# Substitutions in a nanobody against a Rhodobacterales carrier domain protein

The target is a carrier domain-containing protein from Rhodobacterales, possibly just one domain of it: MKSVRSVVIDALDSTIGIRSNPVFFDALTEGRDIELVALEVDSLTRFETLMQIEEALDIEIDDDEMMAQETLDGLIRYVEALAGRTAEVDA

The starting nanobody, numbered sequentially along its chain, is: QVQLQESGGGLVQPGGSLRLSCAASGSLSSFNAMGWYRQAPGKQRELVAAILSNGRTFYADSVKGRFTISRDNAKNTVYLQMNSLKPEDTAVYYCTARSRADYSDYWGQGTQVTVSS

In silico complex, binder last:
């Protein structure tokens, strides 16, 4: 099972090629956080990314709450909480 | 090479309805997301409605409850049903799609919608 971090980064790589941008690739490799506004993701691409995360983790993400996250680490922690909440319910 | 072609725009009175169509030259199943943006003169282009490959939809708050996006995979066409139109809906409407295979943004040429007494 992929980690939530890997799922989120894979989705961003699929939609905006985050690993292909040297600035973001260096930050990801070094474990540095990234401000989500710096990714310059438009609304449709955001929904595409959200869908990929939802399908990979079998969860439902509220777009308004996703938009409230300011950084990549913040988004990952938010998604981790959702995945844990859903897993606890299913258990 | 994907091409998107919009149709169905025109002049309509406030409270009227229009149905926009976006025909794709390829299979709709090749797209992660499709949607409609609009742009009024001098304003930024804004997302109006989106439909994702899993069927989930999104609407801008300004059109929620009035507009409905749908798709017909057999005809490779996405629709925007626009009801209860208001003068502020006047804009050029653009169909757009996002491909899983190449990270490409595809855009139609645009269709004018004018809501005026």

All structures and effects on binding here are computed estimates, and none has been tested in an experiment.

Candidate 1. We begin with two substitutions in the binder's CDR2, N54→W and F58→V. Predicted binding affinity turns out far lower than for the starting design. There, binder N54 lies against target M51, and binder F58 against target F47. Tryptophan needs much more room than asparagine, while valine has less reach than phenylalanine, so crowding at one spot or a gap at the other could be responsible. The candidate has no reliable placement on the target, so we have no new contacts to check. The starting design remains the running best.

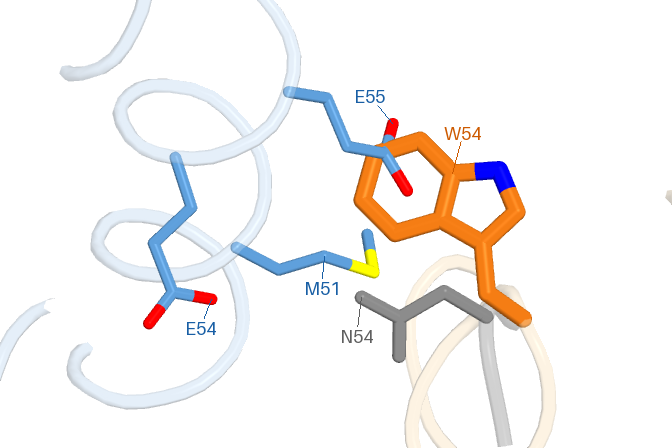
N54→W near target M51, E54 and E55, with the candidate overlaid on the earlier pose, the old side chain in gray, the new one in orange and target residues in blue. In every panel, a dashed line is a polar contact in that particular model; a bond that most other predictions lack is treated as absent in the text.

Candidate 2. In CDR1, N32→L and A33→G leave the nanobody a stronger binder in the prediction. Binder N32 hydrogen-bonds to target E48; leucine gives up that bond, but stays against E48 and also reaches target T15. Glycine, lacking alanine's methyl group, only grazes target L44 and E48. Nearby, binder L52 now meets E48, and binder S53 hydrogen-bonds to it through both backbone and side chain. There are costs in CDR3: R98 loses its salt bridge to target D42 and its contact with L44, and Y103 loses its hydrogen bond to the backbone of target D13. The closer fit around E48 may outweigh these losses, though we cannot credit either substitution alone. Both go into the running best.

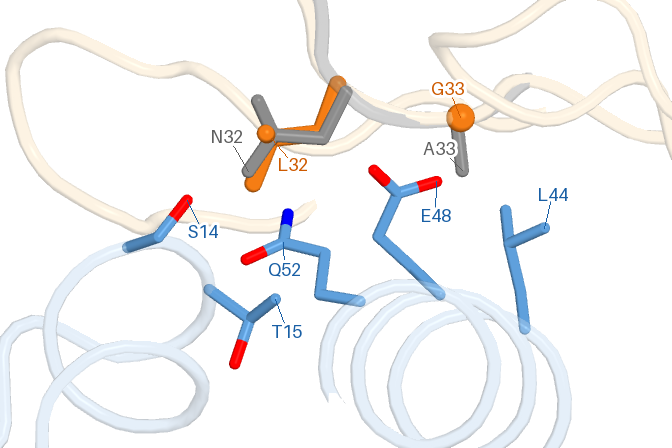
N32→L and A33→G near target S14, T15, L44, E48 and Q52, with the old binder overlaid on the new pose.

Candidate 3. After G35→K in CDR1 and L52→V in CDR2, the modelled interface is plausibly far less stable. In the running best, binder G35 just brushes target L44, while binder L52 rests on target F47, E48 and M51. Lysine may force a long, charged chain into a tight space beside a leucine, and valine may be too short to cover that stretch of helix. No dependable complex emerges to separate these explanations, and we keep neither substitution.

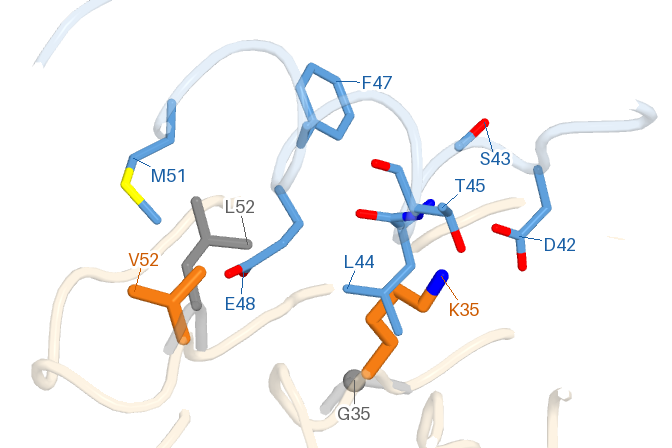
L52→V and G35→K overlaid on the earlier pose, near target residues including L44, F47, E48 and M51.

Candidate 4. Following M34→Y, R56→M and R98→W, one in each CDR, computed affinity turns out far lower. In the running best, binder M34 hardly meets target L44, but both arginines are engaged. R56 lies on target M51 and forms a salt bridge with target E54, while R98 hydrogen-bonds to the backbone of target T15 and rests on target T45. Removing two positive charges facing an acidic surface is a reasonable suspect, as is the added aromatic bulk. The new arrangement is too uncertain to read, and the running best stands.

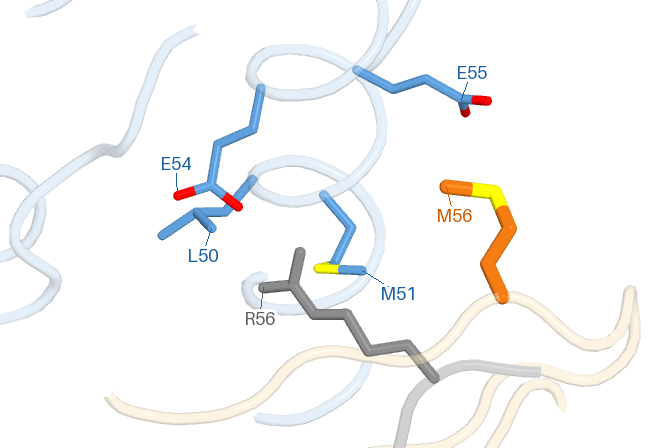
R56→M beside target L50, M51, E54 and E55.

Candidate 5. Back in CDR1, L32→N and G35→S leave us with what is predicted to be a much weaker binder, with no settled position on the target. The first removes the leucine lying against target T15 and E48, and the second adds a small polar side chain near target L44. Asparagine at 32 is compatible with a defined complex in the starting design, which casts suspicion on the serine, although that design also has alanine at 33. We drop both.

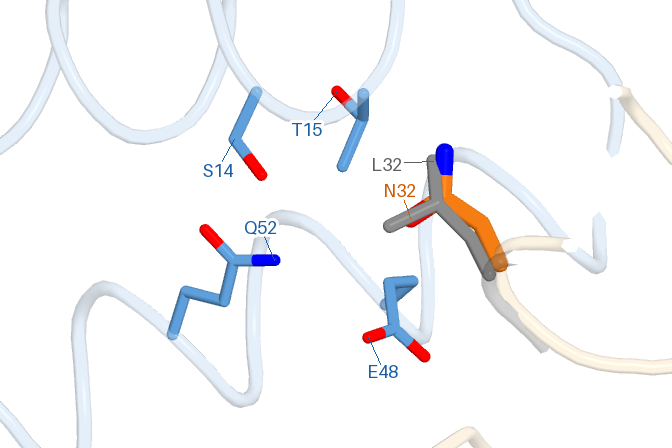
L32→N beside target S14, T15, E48 and Q52.

Candidate 6. With L32→F in CDR1 and S53→G in CDR2, the interface is expected to be far less stable. Glycine removes the hydroxyl that binder S53 offers to target E48, and it may loosen the backbone that also bonds there. Phenylalanine puts a larger ring beside the same glutamate. Both could disturb the fit around E48, but that is an inference from the old contacts, since this candidate cannot be placed with confidence. Neither is retained.

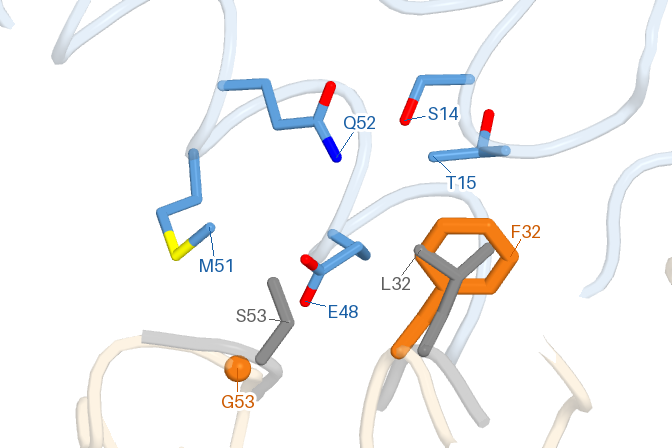
L32→F and S53→G beside target S14, T15, E48, M51 and Q52.

Candidate 7. Now L32→F comes with Y103→S and D105→A in CDR3, and predicted affinity turns out lower. Binder F32 meets target T15 and E48 as leucine does, suggesting that the ring can be accommodated. Binder Y103 spans target T15, I16 and G17, whereas serine reaches only I16. Alanine at 105 removes a negative charge close to target D42 and makes no lasting contact. Meanwhile, binder R98 leaves T15 and T45 to regain its D42 salt bridge and L44 contact. The smaller footprint at 103 may cost more than the charge relief returns. The running best is unchanged.

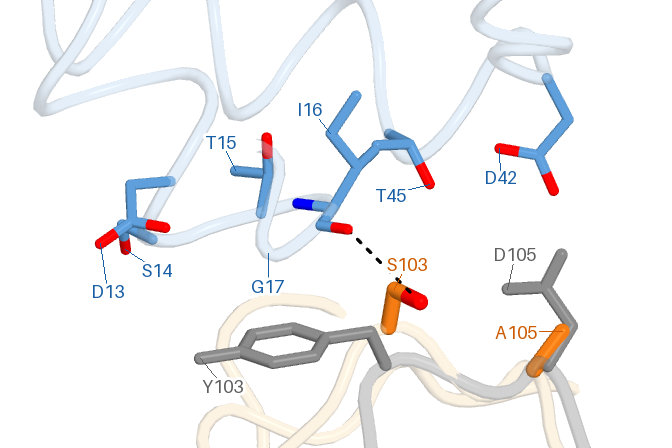
Y103→S and D105→A with target D13 through G17, D42 and T45.

Candidate 8. Together, G35→P and Y103→V make the nanobody a far weaker binder by prediction, and its position on the target is unresolved. Proline restricts the backbone where binder G35 sits near target L44, and valine probably cannot match the tyrosine's reach across target T15 to G17. Either could account for the loss, and both are set aside.

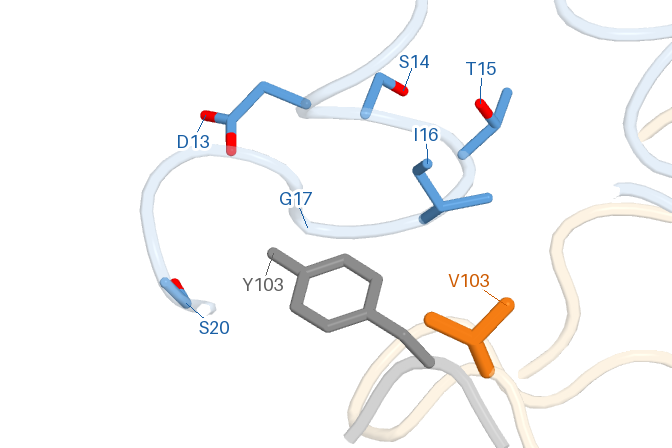
Y103→V beside target D13 through G17 and S20.

Candidate 9. After G35→R and D105→F, the computed interface is plausibly much less stable. Phenylalanine removes the like-charge pairing of binder D105 with target D42, but adds a bulky ring, while arginine replaces the glycine near target L44. We have no trustworthy new contacts. Still, lysine, serine, proline and arginine at 35 all accompany large losses, which suggests a need for glycine's size or backbone freedom, even though none is tried alone. We stay with the running best.

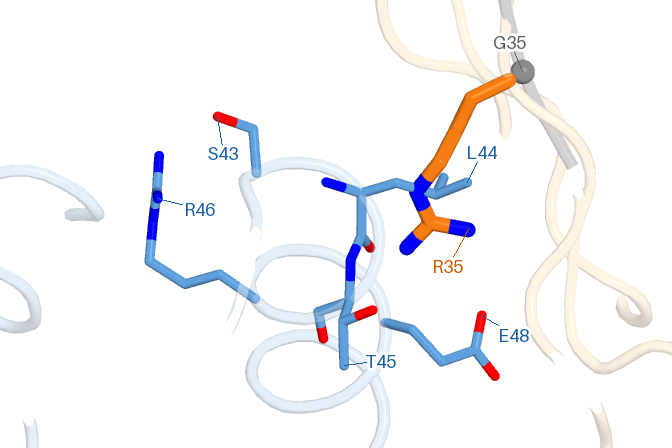
G35→R overlaid on the earlier pose, near target S43, L44, T45, R46 and E48.

Candidate 10. Following L32→R, F58→L and D105→F, modelled affinity comes out far lower. These alter three separate places in the running best: binder L32 against target T15 and E48, binder F58 against target F47, and binder D105 near target D42. Without a credible complex, the contacts cannot tell us which matters, although F105 is shared with the previous candidate. None carries forward.

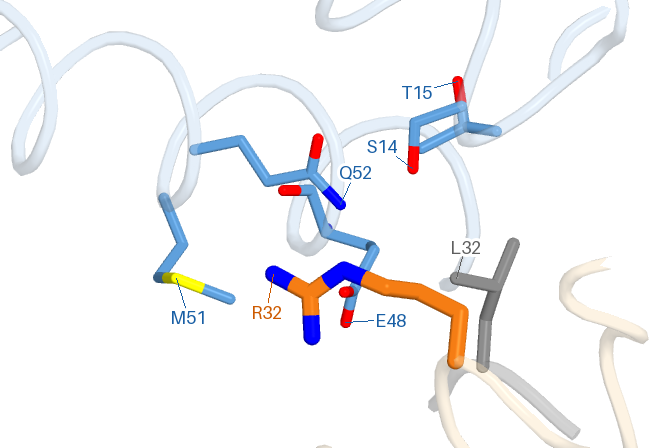
L32→R overlaid on the earlier pose, near target S14, T15, E48, M51 and Q52.

Candidate 11. The pair S53→W and Y103→Q leaves a binder that is expected to be much weaker. Tryptophan replaces the small hydroxyl bonded to target E48 with a large ring, and glutamine removes the aromatic surface lying along target T15 to G17. Two parts of the interface may therefore suffer at once, though no clear binding arrangement is available to confirm it. We keep S53 and Y103.

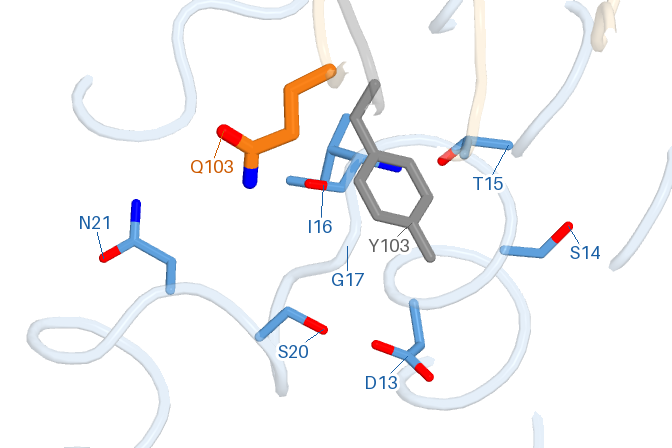
Y103→Q overlaid on the earlier pose, near target D13 through G17, S20 and N21.

Candidate 12. After L32→R and F58→R, the predicted interface is plausibly less stable. Binder R32 keeps the contacts with target T15 and E48 and adds a salt bridge to E48. Binder R58 stays on target F47 and forms a salt bridge with target D63. But the nanobody shifts, so that its S53 loses its hydrogen bonds to E48 and its R98 loses the bond to the T15 backbone. The new charge pairs apparently fail to repay the fit they displace, and the running best holds.

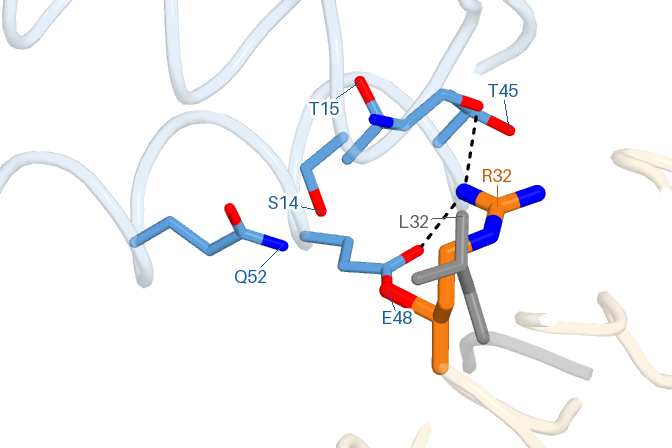
L32→R beside target S14, T15, T45, E48 and Q52.

Candidate 13. With M34→V, Y103→R and D105→T, computed affinity turns out far lower, and no reliable placement is found. Binder M34 only skims target L44, so valine might act through the nanobody's own core. Arginine replaces the ring along target T15 to G17, and threonine removes the charge near target D42. Every replacement of binder D105 so far accompanies a loss despite relieving that apparent repulsion, though always alongside other substitutions. We discard all three.

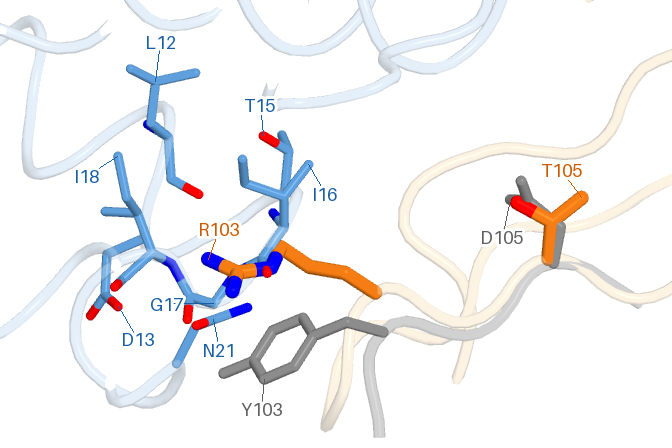
Y103→R and D105→T overlaid on the earlier pose, near target residues including D13, T15, I16 and G17.

Candidate 14. L28→I in CDR1, with R98→L and Y103→K in CDR3, leaves the nanobody a stronger predicted binder. Position 28 has no persistent target contact before or after. Binder L98 gives up arginine's hydrogen bond but nestles against target T15, T45 and E48. Binder K103 stays on target I16 and G17, and gains both a salt bridge to target D13 and a hydrogen bond to its backbone. Elsewhere, the backbone of binder G33 now bonds to E48, and the binder's framework Y37 to the backbone of target S43. A compact leucine may let the surfaces sit closer while lysine reaches the acidic residue, but we cannot separate their contributions. All three join the running best.

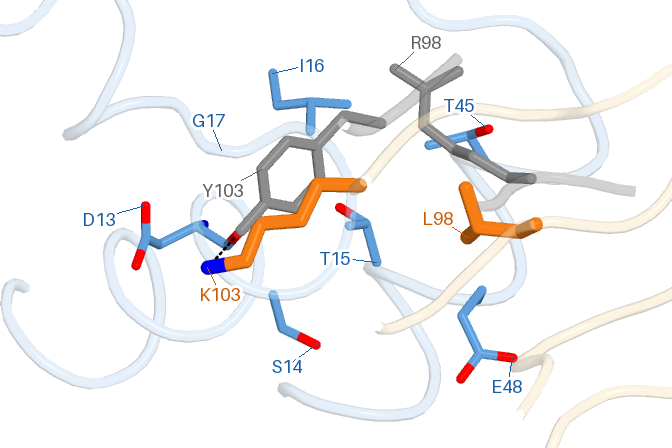
Y103→K and R98→L with target D13 through G17, T45 and E48.

Candidate 15. After F58→L in CDR2 and S104→R in CDR3, the modelled interface is plausibly more stable. Leucine rests on target F47 just as phenylalanine does, and binder position 104 only grazes target T15 with either side chain. The contacts do not explain the gain. A subtler fit against F47 is possible, as is a general attraction between arginine and this acidic target. We carry both forward.

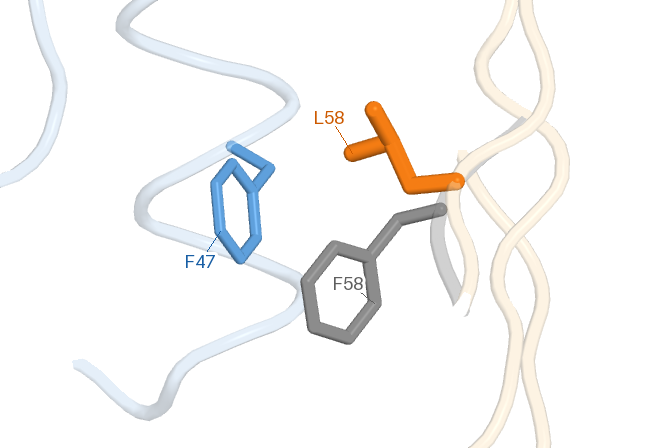
F58→L beside target F47.

Candidate 16. Following L32→R and K103→R, predicted affinity turns out far lower, with no well-defined complex. In the running best, binder L32 lies against target E48, and binder K103 pairs with target D13 while lying along I16 and G17. Arginine preserves the charge at 103, but its broad, flat tip may fit differently. Arginine at either position also appears in earlier losses, so we cannot single one out. Neither is kept.

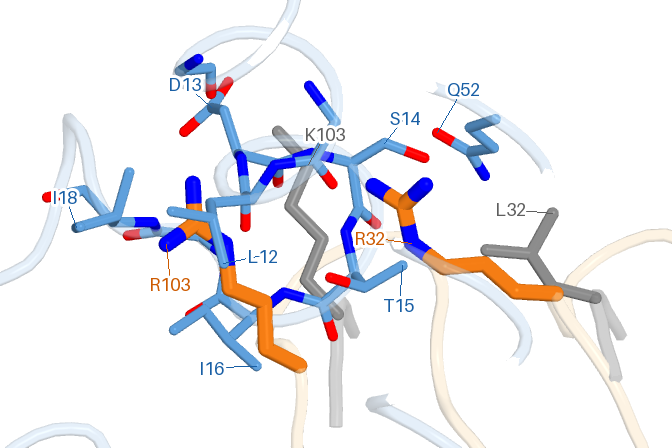
K103→R and L32→R overlaid on the earlier pose, near target residues including D13, T15, I16, G17 and Q52.

The overall best is candidate 15, which is predicted to bind far better than the starting design. It carries L28→I, N32→L, A33→G, F58→L, R98→L, Y103→K and S104→R.

Its sequence is: QVQLQESGGGLVQPGGSLRLSCAASGSISSFLGMGWYRQAPGKQRELVAAILSNGRTLYADSVKGRFTISRDNAKNTVYLQMNSLKPEDTAVYYCTALSRADKRDYWGQGTQVTVSS

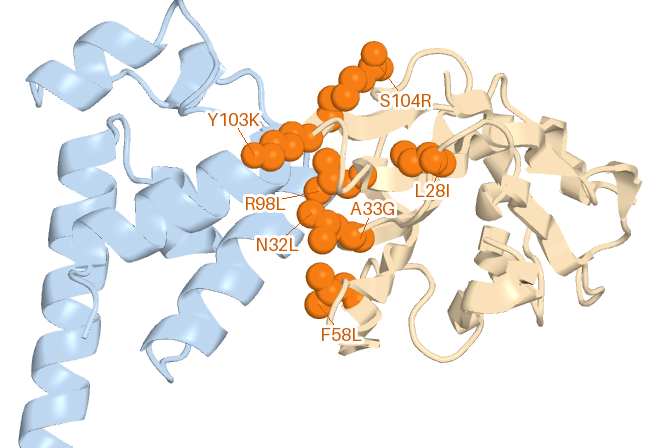
The whole final complex, with the target in pale blue, the binder in pale orange and the side chains that differ from the start as orange spheres.

So what does this target want from a binder? The predictions favor a close fit around target E48, with binder L32 and L98 against it and the small residues G33 and S53 supplying hydrogen bonds. They favor hydrophobic side chains on target F47, here binder L47, L52 and L58, and a tyrosine at binder position 37 that rests on target L44 while bonding to D42 and the nearby backbone. Around that center, acidic target residues find polar or positive partners: D13 pairs with binder K103, E54 with binder R56, and E55 with binder N54.

The predictions disfavor candidates that replace binder G35 or S53, or put phenylalanine or arginine at 32. At 103, lysine is the only replacement to accompany a gain, and no candidate replacing D105 improves, despite its closeness to target D42. Because substitutions always come in groups, these preferences remain inferences. Overall, the predictions favor salt bridges that leave the packing and hydrogen bonds around target E48 intact.